# Nanobody mutations against an HTH hxlR-type domain-containing protein

The nanobody covered a mixed surface on its target, an HTH hxlR-type domain-containing protein from Hyphomicrobiales. The site took in a pair of strands, the proline-rich loop between them and neighbouring helices bearing arginines. Every structure and binding effect below came from a prediction model, so each is a plausible guess rather than a measurement.

Target sequence: MARRHQDYVCGEGCPVEAALEIIGAKWKGGIVYHLLSGELRFNELRRRMPNVTARILAKALRELEADGVISRTVYPTVPPQVGYRLTAEGEGLRAAVLELHRWGSRPRKVFDIAAE

Starting nanobody: EVQLVESGGGVVQPGGSLRLSCAASGFTFNDYIMHWVRQAPGKGPEWVSSIIISLDVPLYADSVKGRFTISRDNSKNTLYLQMNSLRPEDTALYYCARTWGASGDAEELLASLDYSSQGTLVTVSS

Modelled complex:
């Protein structure tokens, strides 16, 4: 997978910025987190992420696929269904996403983690 | 710019036929699932048919199965709906749409449409 910001002139922090361009947008880290357990159908992701609309979820998934982090499988049910799983590239984010989850779970007085 | 432009609607007698067309531009046709949706007067939208373009797999709602045929012409980037044995209850505004992600039921599928055409009216009356 090509780097998203290949046209940047990079310093030492640039690999961190590249990772954040992939998962730093709202919802994308959460999507990767939920997919650590294996393939999920679109509805299963929606139920795990009740604060995101279907349109926003679909957009985030499309962007993660374009970045090579997830792949999708279309199932010819009536009506059709779509499943999502991490690619090998996306599995490389496991440790980082788990550590973000740990960090974000701690009480913090410098920001309010809204439950929505 | 993504555009979906439909045509082919009109007035037809019960038992008649119509063919709807939907010309698509501004996106890679094979990457999406394409749909026909209809909305009868005073009712909510109803999923009619889908085609999984990459697999060439057509899918139909029970209400139209056996009477309607979805198809496509990749060289013209165009989706079709052949409607045969039309009934008065098929009267509706018909539009084409696309999705990237799809839900497991029709209501959730309709909520995931990202682009839709404006629609063409089909009237089935004697």
């Amino acid at each position: 997978m090509a780097r998203r910001h290949q046209d940047y002139v990079c310093g030492e922090g640039c690999p961190v910025e590249a990772a954040l361009e992939i998962i730093g947008a709202k919802w994308k880290g959460g999507i990767v987190y939920h997919l650590l357990s294996g393939e999920l159908r679109f509805n299963e992701l929606r139920r795990r992420m009740p604060n995101v609309t279907a349109r926003i979820l679909a957009k985030a998934l499309r962007e993660l696929e374009a970045d090579g982090v997830i792949s999708r499988t279309v199932y010819p049910t009536v009506p059709p269904q779509v499943g999502y799983r991490l690619t090998a590239e996306g599995e490389g984010l496991r440790a980082a996403v788990l550590e973000l989850h740990r960090w974000g779970s701690r009480p913090r007085k410098v920001f309010d983690i809204a439950a929505e | 710019e993504v555009q979906l432009v439909e045509s082919g609607g009109g007035v037809v007698q019960p038992g008649g036929s119509l063919r709807l067309s939907c010309a698509a531009s501004g996106f890679t046709f094979n990457d999406y699932i394409m749909h026909w949706v209809r909305q009868a007067p005073g009712k909510g939208p109803e999923w009619v048919s889908s085609i999984i373009i990459s697999l060439d797999v057509p899918l139909y709602a029970d209400s139209v199965k056996g009477r309607f045929t979805i198809s496509r012409d990749n060289s013209k980037n165009t989706l079709y709906l052949q409607m045969n044995s039309l009934r008065p209850e098929d009267t509706a505004l018909y539009y084409c749409a696309r999705t990237w992600g799809a839900s497991g039921d029709a209501e959730e599928l309709l909520a995931s449409l990202d682009y839709s055409s404006q629609g063409t009216l089909v009237t089935v009356s004697s």

Residues were numbered sequentially along each chain. At the start, binder Ile33, Trp47, Ser50, Ile52 and Leu59 gathered around the target stretch from Val74 to Pro80. Binder Trp100 lay against target Arg62, Glu65 and Arg72. Each mutant was compared with its parent, the best design up to that point.

## I52Y, L55G and G101V

Combining I52Y, L55G and G101V gave a mutant that ranked far worse than the starting design. Binder Ile52 had rested on target Val74 and Pro76, while binder Leu55 and Gly101 had only grazed the surface. The mutant could not be placed reliably. Crowding by tyrosine was one possibility, but the mutations were not separated.

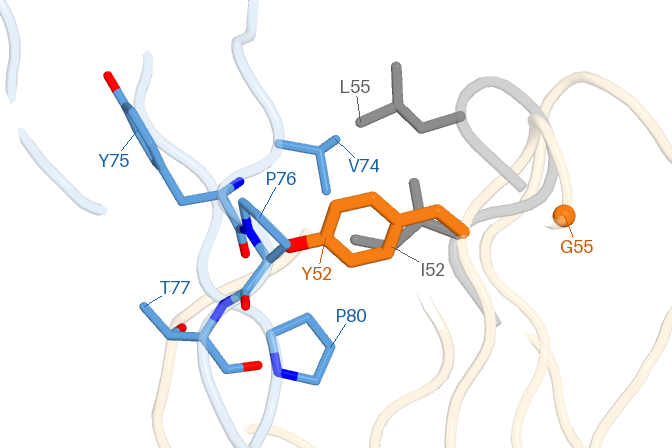
I52Y and L55G are laid onto the parent's pose near target Val74, Pro76 and Pro80, with old side chains gray, new ones orange and target residues blue. The close-ups each come from a single predicted structure, whose polar contacts are dashed; the description keeps to bonds found in a majority of the models.

## S103L

S103L was inferior by the score. Binder Ser103 had made only marginal contact with target Phe42, Asn43, Pro80 and Gln81, and with leucine the model found no dependable arrangement. A bulky nonpolar group probably suited this partly polar spot poorly.

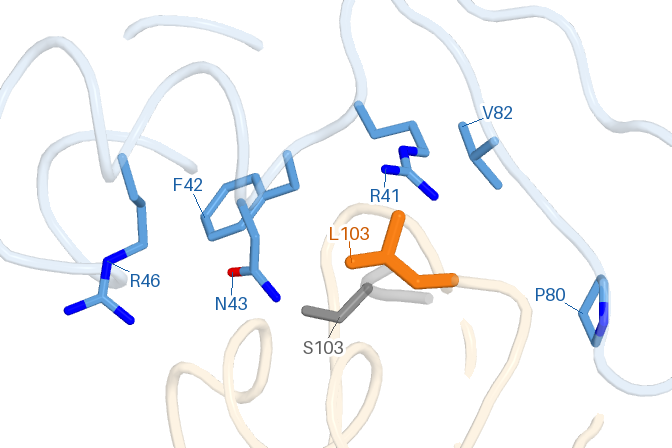
S103L is shown beside target Arg41, Phe42, Asn43 and Pro80.

## S103D

With S103D, the nanobody was more likely to bind, by the model, and became the parent. Where serine had only brushed the surface, Asp103 lay against target Asn43 and hydrogen-bonded to it and to the backbone of target Phe42 and Asn43. A backbone hydrogen bond also linked it to target Arg41.

Target Phe42 and Asn43 began a helix, where exposed backbone NH groups often welcome a carboxylate, and this probably explained the gain. Elsewhere, binder Trp100 picked up contacts with target Ala58 and Tyr84.

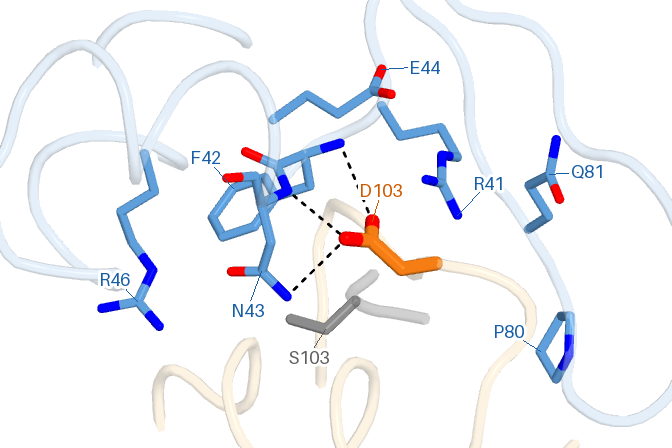
S103D is shown with target Arg41, Phe42, Asn43 and Glu44.

## H35F and A102I

The pair H35F and A102I ranked far worse than the new parent. Binder Ala102 had sat against target Pro80 and shared a backbone hydrogen bond with target Val82, whereas binder His35 had scarcely reached that proline. No trustworthy complex emerged. Isoleucine may have been too large for such closely paired backbones, although Phe35 could also have been responsible.

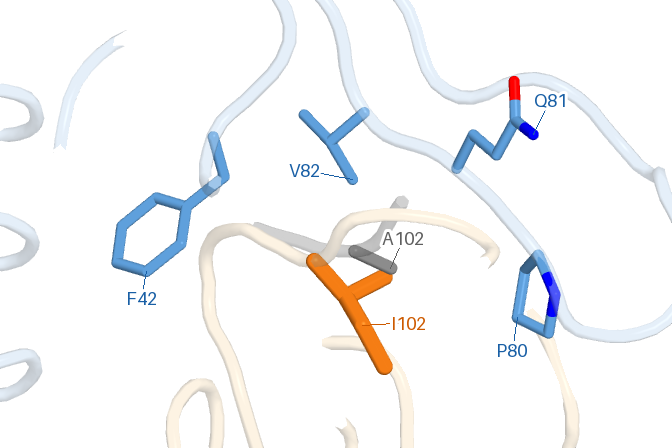
A102I is shown near target Phe42, Pro80, Gln81 and Val82.

## L59V

L59V made binding less likely, by the model. Binder Leu59 had touched target Pro76 and Pro80, and the shorter valine exchanged Pro76 for target Val78. Binder Asp103 also lost its bond to the backbone of target Phe42, and binder Leu109 left target Pro80. These losses suggested a shift in how the whole nanobody sat.

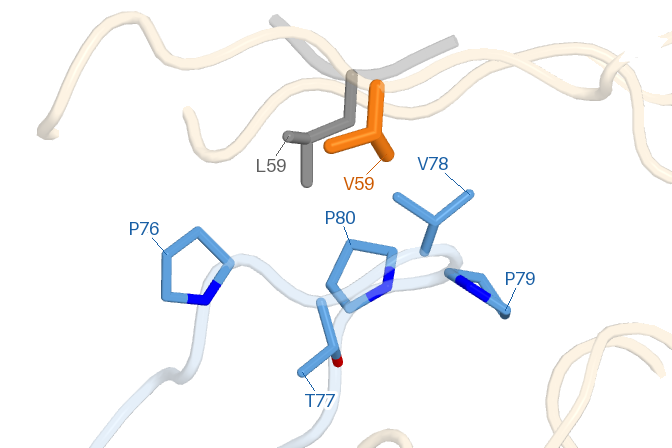
L59V is shown along the target loop from Pro76 to Pro80.

## I53V, A106V and S112G

The mutant carrying I53V, A106V and S112G ranked worse. Binder position 53 had no consistent contact before or after, and Val106 settled onto target Pro79, which alanine had hardly reached. Gly112, however, gave up serine's contact with target Phe42, and binder Glu108 lost a salt bridge to target Arg47. The losses may have outweighed the added contact.

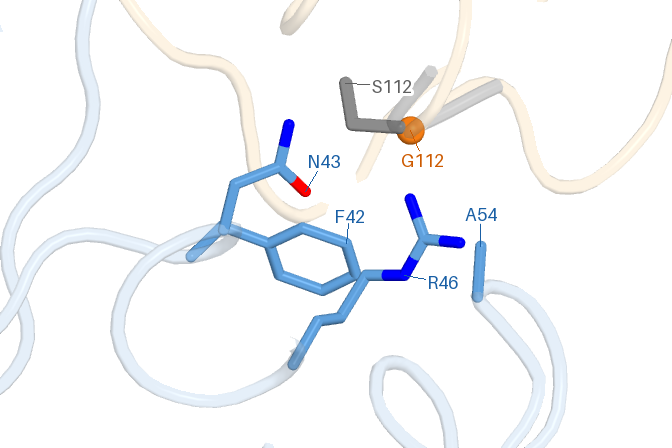
S112G is shown with target Phe42, Asn43, Arg46 and Ala54.

## L59V and G101D

Together, L59V and G101D ranked about level with the parent, which was retained. Binder Val59 touched target Pro76, Val78 and Pro80. Gly101 had offered only a backbone hydrogen bond to target Tyr84, whereas Asp101 lay against target Phe42 and Tyr84 and hydrogen-bonded to the tyrosine.

In exchange, binder Trp100 lost target Ala58 and Tyr84, and binder Ile52 lost target Pro80. Since L59V alone had ranked worse, Asp101 appeared to offset its cost.

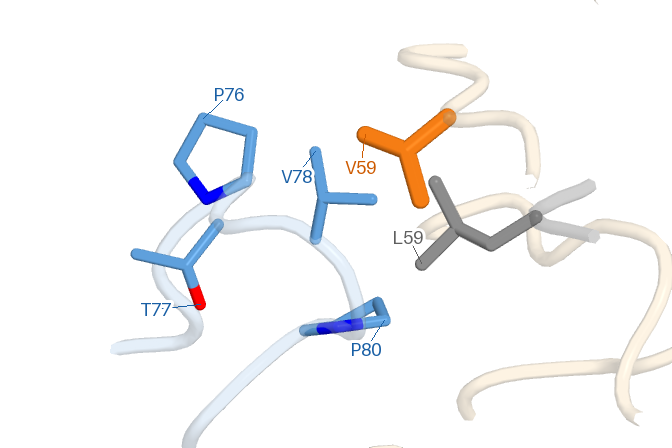
L59V is shown near target Pro76, Thr77, Val78 and Pro80.

## I52M and Y115F

I52M with Y115F was far inferior by the score. Binder Ile52 had nestled among target Val74, Pro76 and Pro80, and binder Tyr115 had leaned on target Arg55 and hydrogen-bonded to it. The mutant's placement was uncertain. Losing either isoleucine's branched shape or tyrosine's hydroxyl could have been the cause.

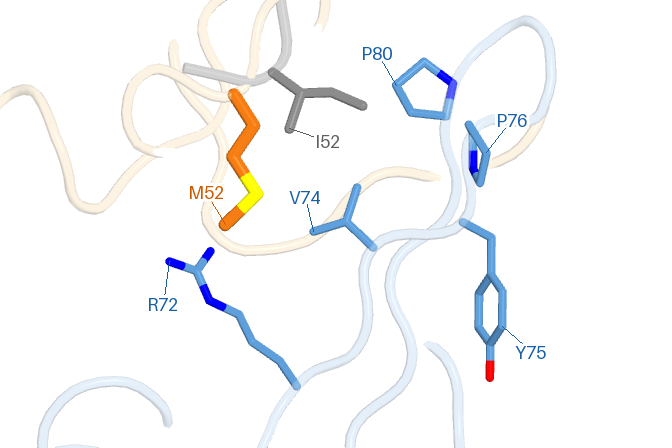
I52M is shown with target Val74, Pro76 and Pro80.

## L59V, G101D and A106V

The combination of L59V, G101D and A106V was superior by the score, and all three were carried forward. Binder Val59 and Asp101 repeated their contacts from the L59V and G101D double mutant, while Val106 rested on target Pro79. Binder Val57 also reached target Pro76, and binder Glu108 gained a hydrogen bond to target Asn43.

Only A106V distinguished this design from that double mutant, so it accounted for the advance in this background. Valine presumably covered the nonpolar proline ring more fully than alanine could.

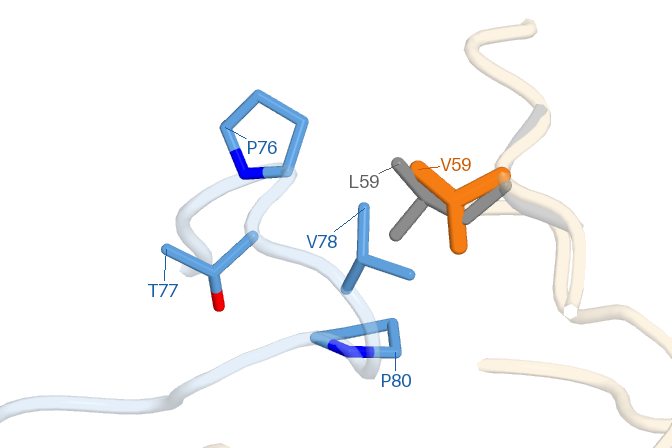
L59V is shown near target Pro76, Val78 and Pro80, with the parent laid onto the mutant's pose.

## V57T and A102G

With V57T and A102G, the nanobody ranked better and became the parent. Binder Thr57 only skimmed target Pro76, where valine had rested. Gly102 gave up alanine's contact with target Gln81 but kept the backbone bond to target Val82. Binder Ile52 regained target Pro80, while binder Asp103 lost its bond to the backbone of target Asn43. These mixed changes did not clearly explain the gain.

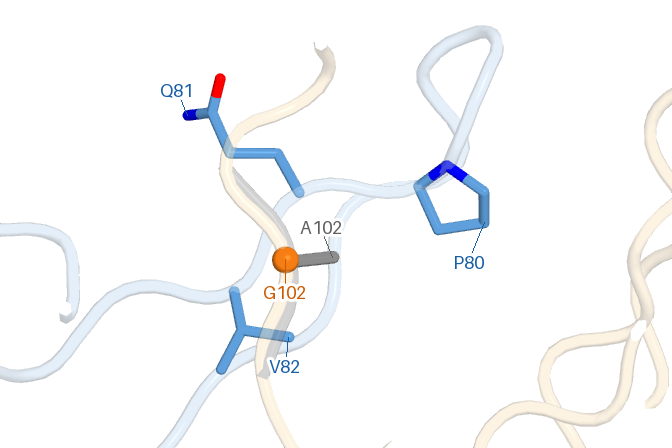
A102G is shown beside target Pro80, Gln81 and Val82.

## V59L, D101A and G102A

V59L, D101A and G102A together left the nanobody far less likely to bind, by the model. Binder Leu59 and Ala102 kept the contacts of the residues they replaced. Ala101 still touched target Phe42 but no longer met or hydrogen-bonded to target Tyr84, and binder Gly104 lost a backbone bond to target Pro80. Losing the aspartate was a plausible cause, though it was not isolated here.

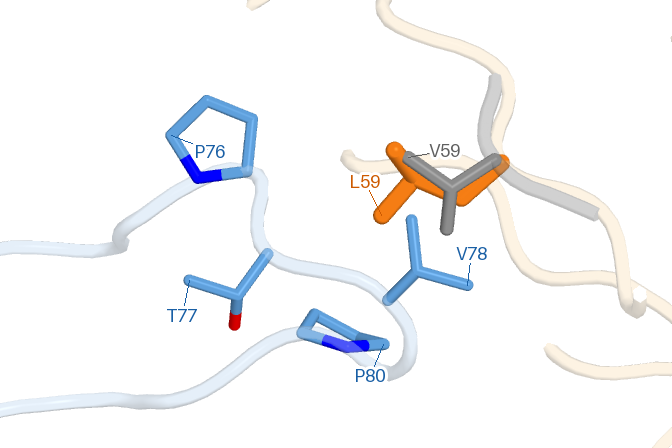
V59L is shown near target Pro76, Val78 and Pro80, with the parent laid onto the mutant's pose.

## Y32D

Y32D ranked far worse. Binder Tyr32 had only grazed target Arg62, and aspartate made no lasting contact despite its complementary charge. Binder Trp100 lost both its packing and its backbone bond with target Arg72, and binder Val59 left target Pro76. The tyrosine may have braced the binding loops from within the nanobody.

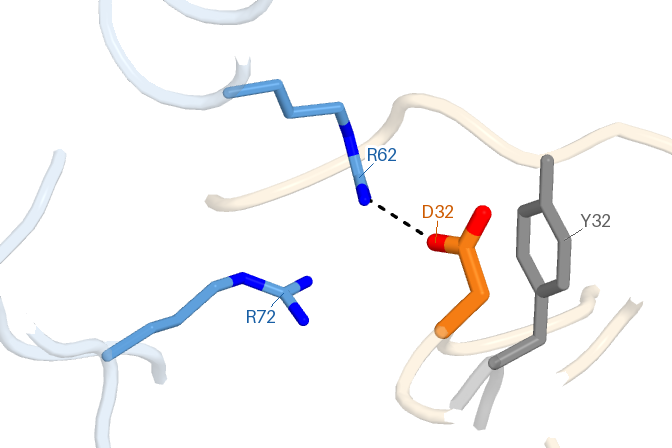
Y32D is shown with target Arg62 and Arg72.

## D101M

D101M proved inferior by the score. Binder Met101 kept target Phe42 and reached target Ala58, but gave up aspartate's packing and hydrogen bond with target Tyr84. New contacts from binder Trp100 to target Leu61 and Glu65 did not compensate, which suggested that the link to Tyr84 was worth more.

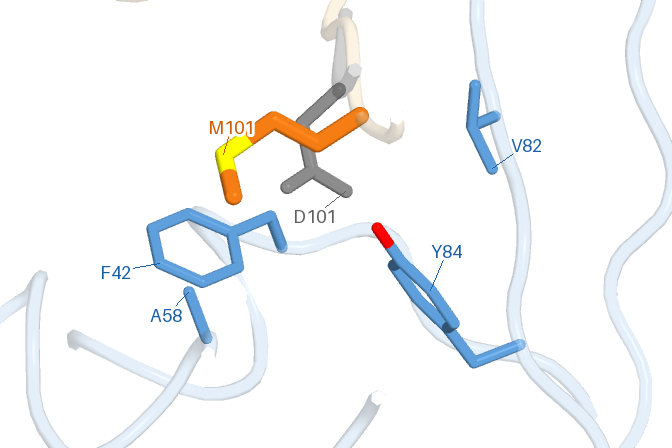
D101M is shown among target Phe42, Ala58, Val82 and Tyr84.

## W100D and D101L

Pairing W100D with D101L made binding much less likely, by the model. Binder Asp100 formed a salt bridge with target Arg62 and kept the backbone bond to target Arg72, but lacked tryptophan's packing against both. Leu101 retained target Phe42 and lost target Tyr84. One new charge pair apparently could not repay the combined losses.

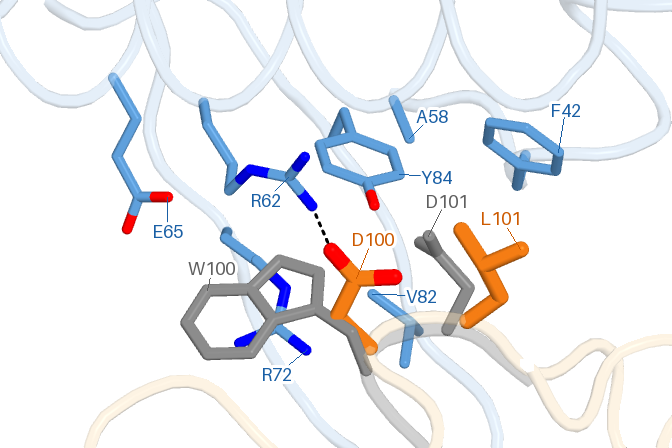
W100D and D101L are shown with target Phe42, Arg62, Arg72 and Tyr84.

## I52V and W100P

The I52V and W100P mutant ranked far worse. Binder Ile52 had covered target Val74, Pro76 and Pro80, and binder Trp100 had lain against target Arg62 and Arg72. No reliable complex remained. Both replacements were smaller, and proline may also have distorted its loop.

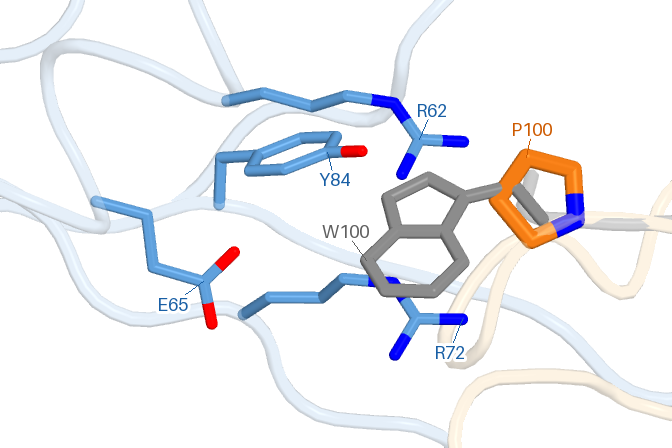
W100P is laid onto the parent's pose near target Arg62, Glu65, Arg72 and Tyr84.

## The best design and what the predictions favored

The best design carried V57T, L59V, G101D, A102G, S103D and A106V. It ranked far better than the start, and its interface was predicted with moderate confidence.

Final nanobody: EVQLVESGGGVVQPGGSLRLSCAASGFTFNDYIMHWVRQAPGKGPEWVSSIIISLDTPVYADSVKGRFTISRDNSKNTLYLQMNSLRPEDTALYYCARTWDGDGDVEELLASLDYSSQGTLVTVSS

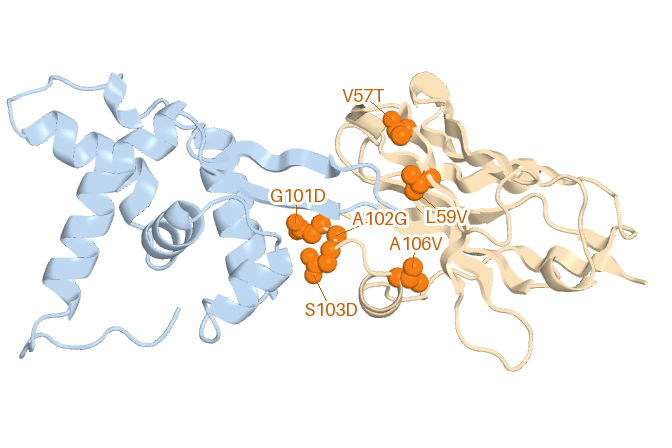
The final complex is shown with the target pale blue, the binder pale orange and side chains that differ from the start as orange spheres.

Along target Val74 to Pro80, the predictions favored nonpolar cover from binder Ile33, Trp47, Ile52, Val59, Val106 and Leu109. Context mattered, since Val59 and Val106 each also appeared in a mutant that ranked below its parent.

Across binder positions 100 to 104, they favored tryptophan at 100 against target Arg62 and Arg72, aspartate at 101 for target Tyr84, and aspartate at 103 for target Arg41 and Asn43. Glycines at 102 and 104 paired with the backbone of target Val82 and Pro80.

The predictions disfavored replacing binder Tyr32 with aspartate, Asp101 with methionine or position 103 with leucine. Changing binder Ile52 or Trp100, or adding bulk at 102, also looked best avoided, although that evidence came only from combined mutations.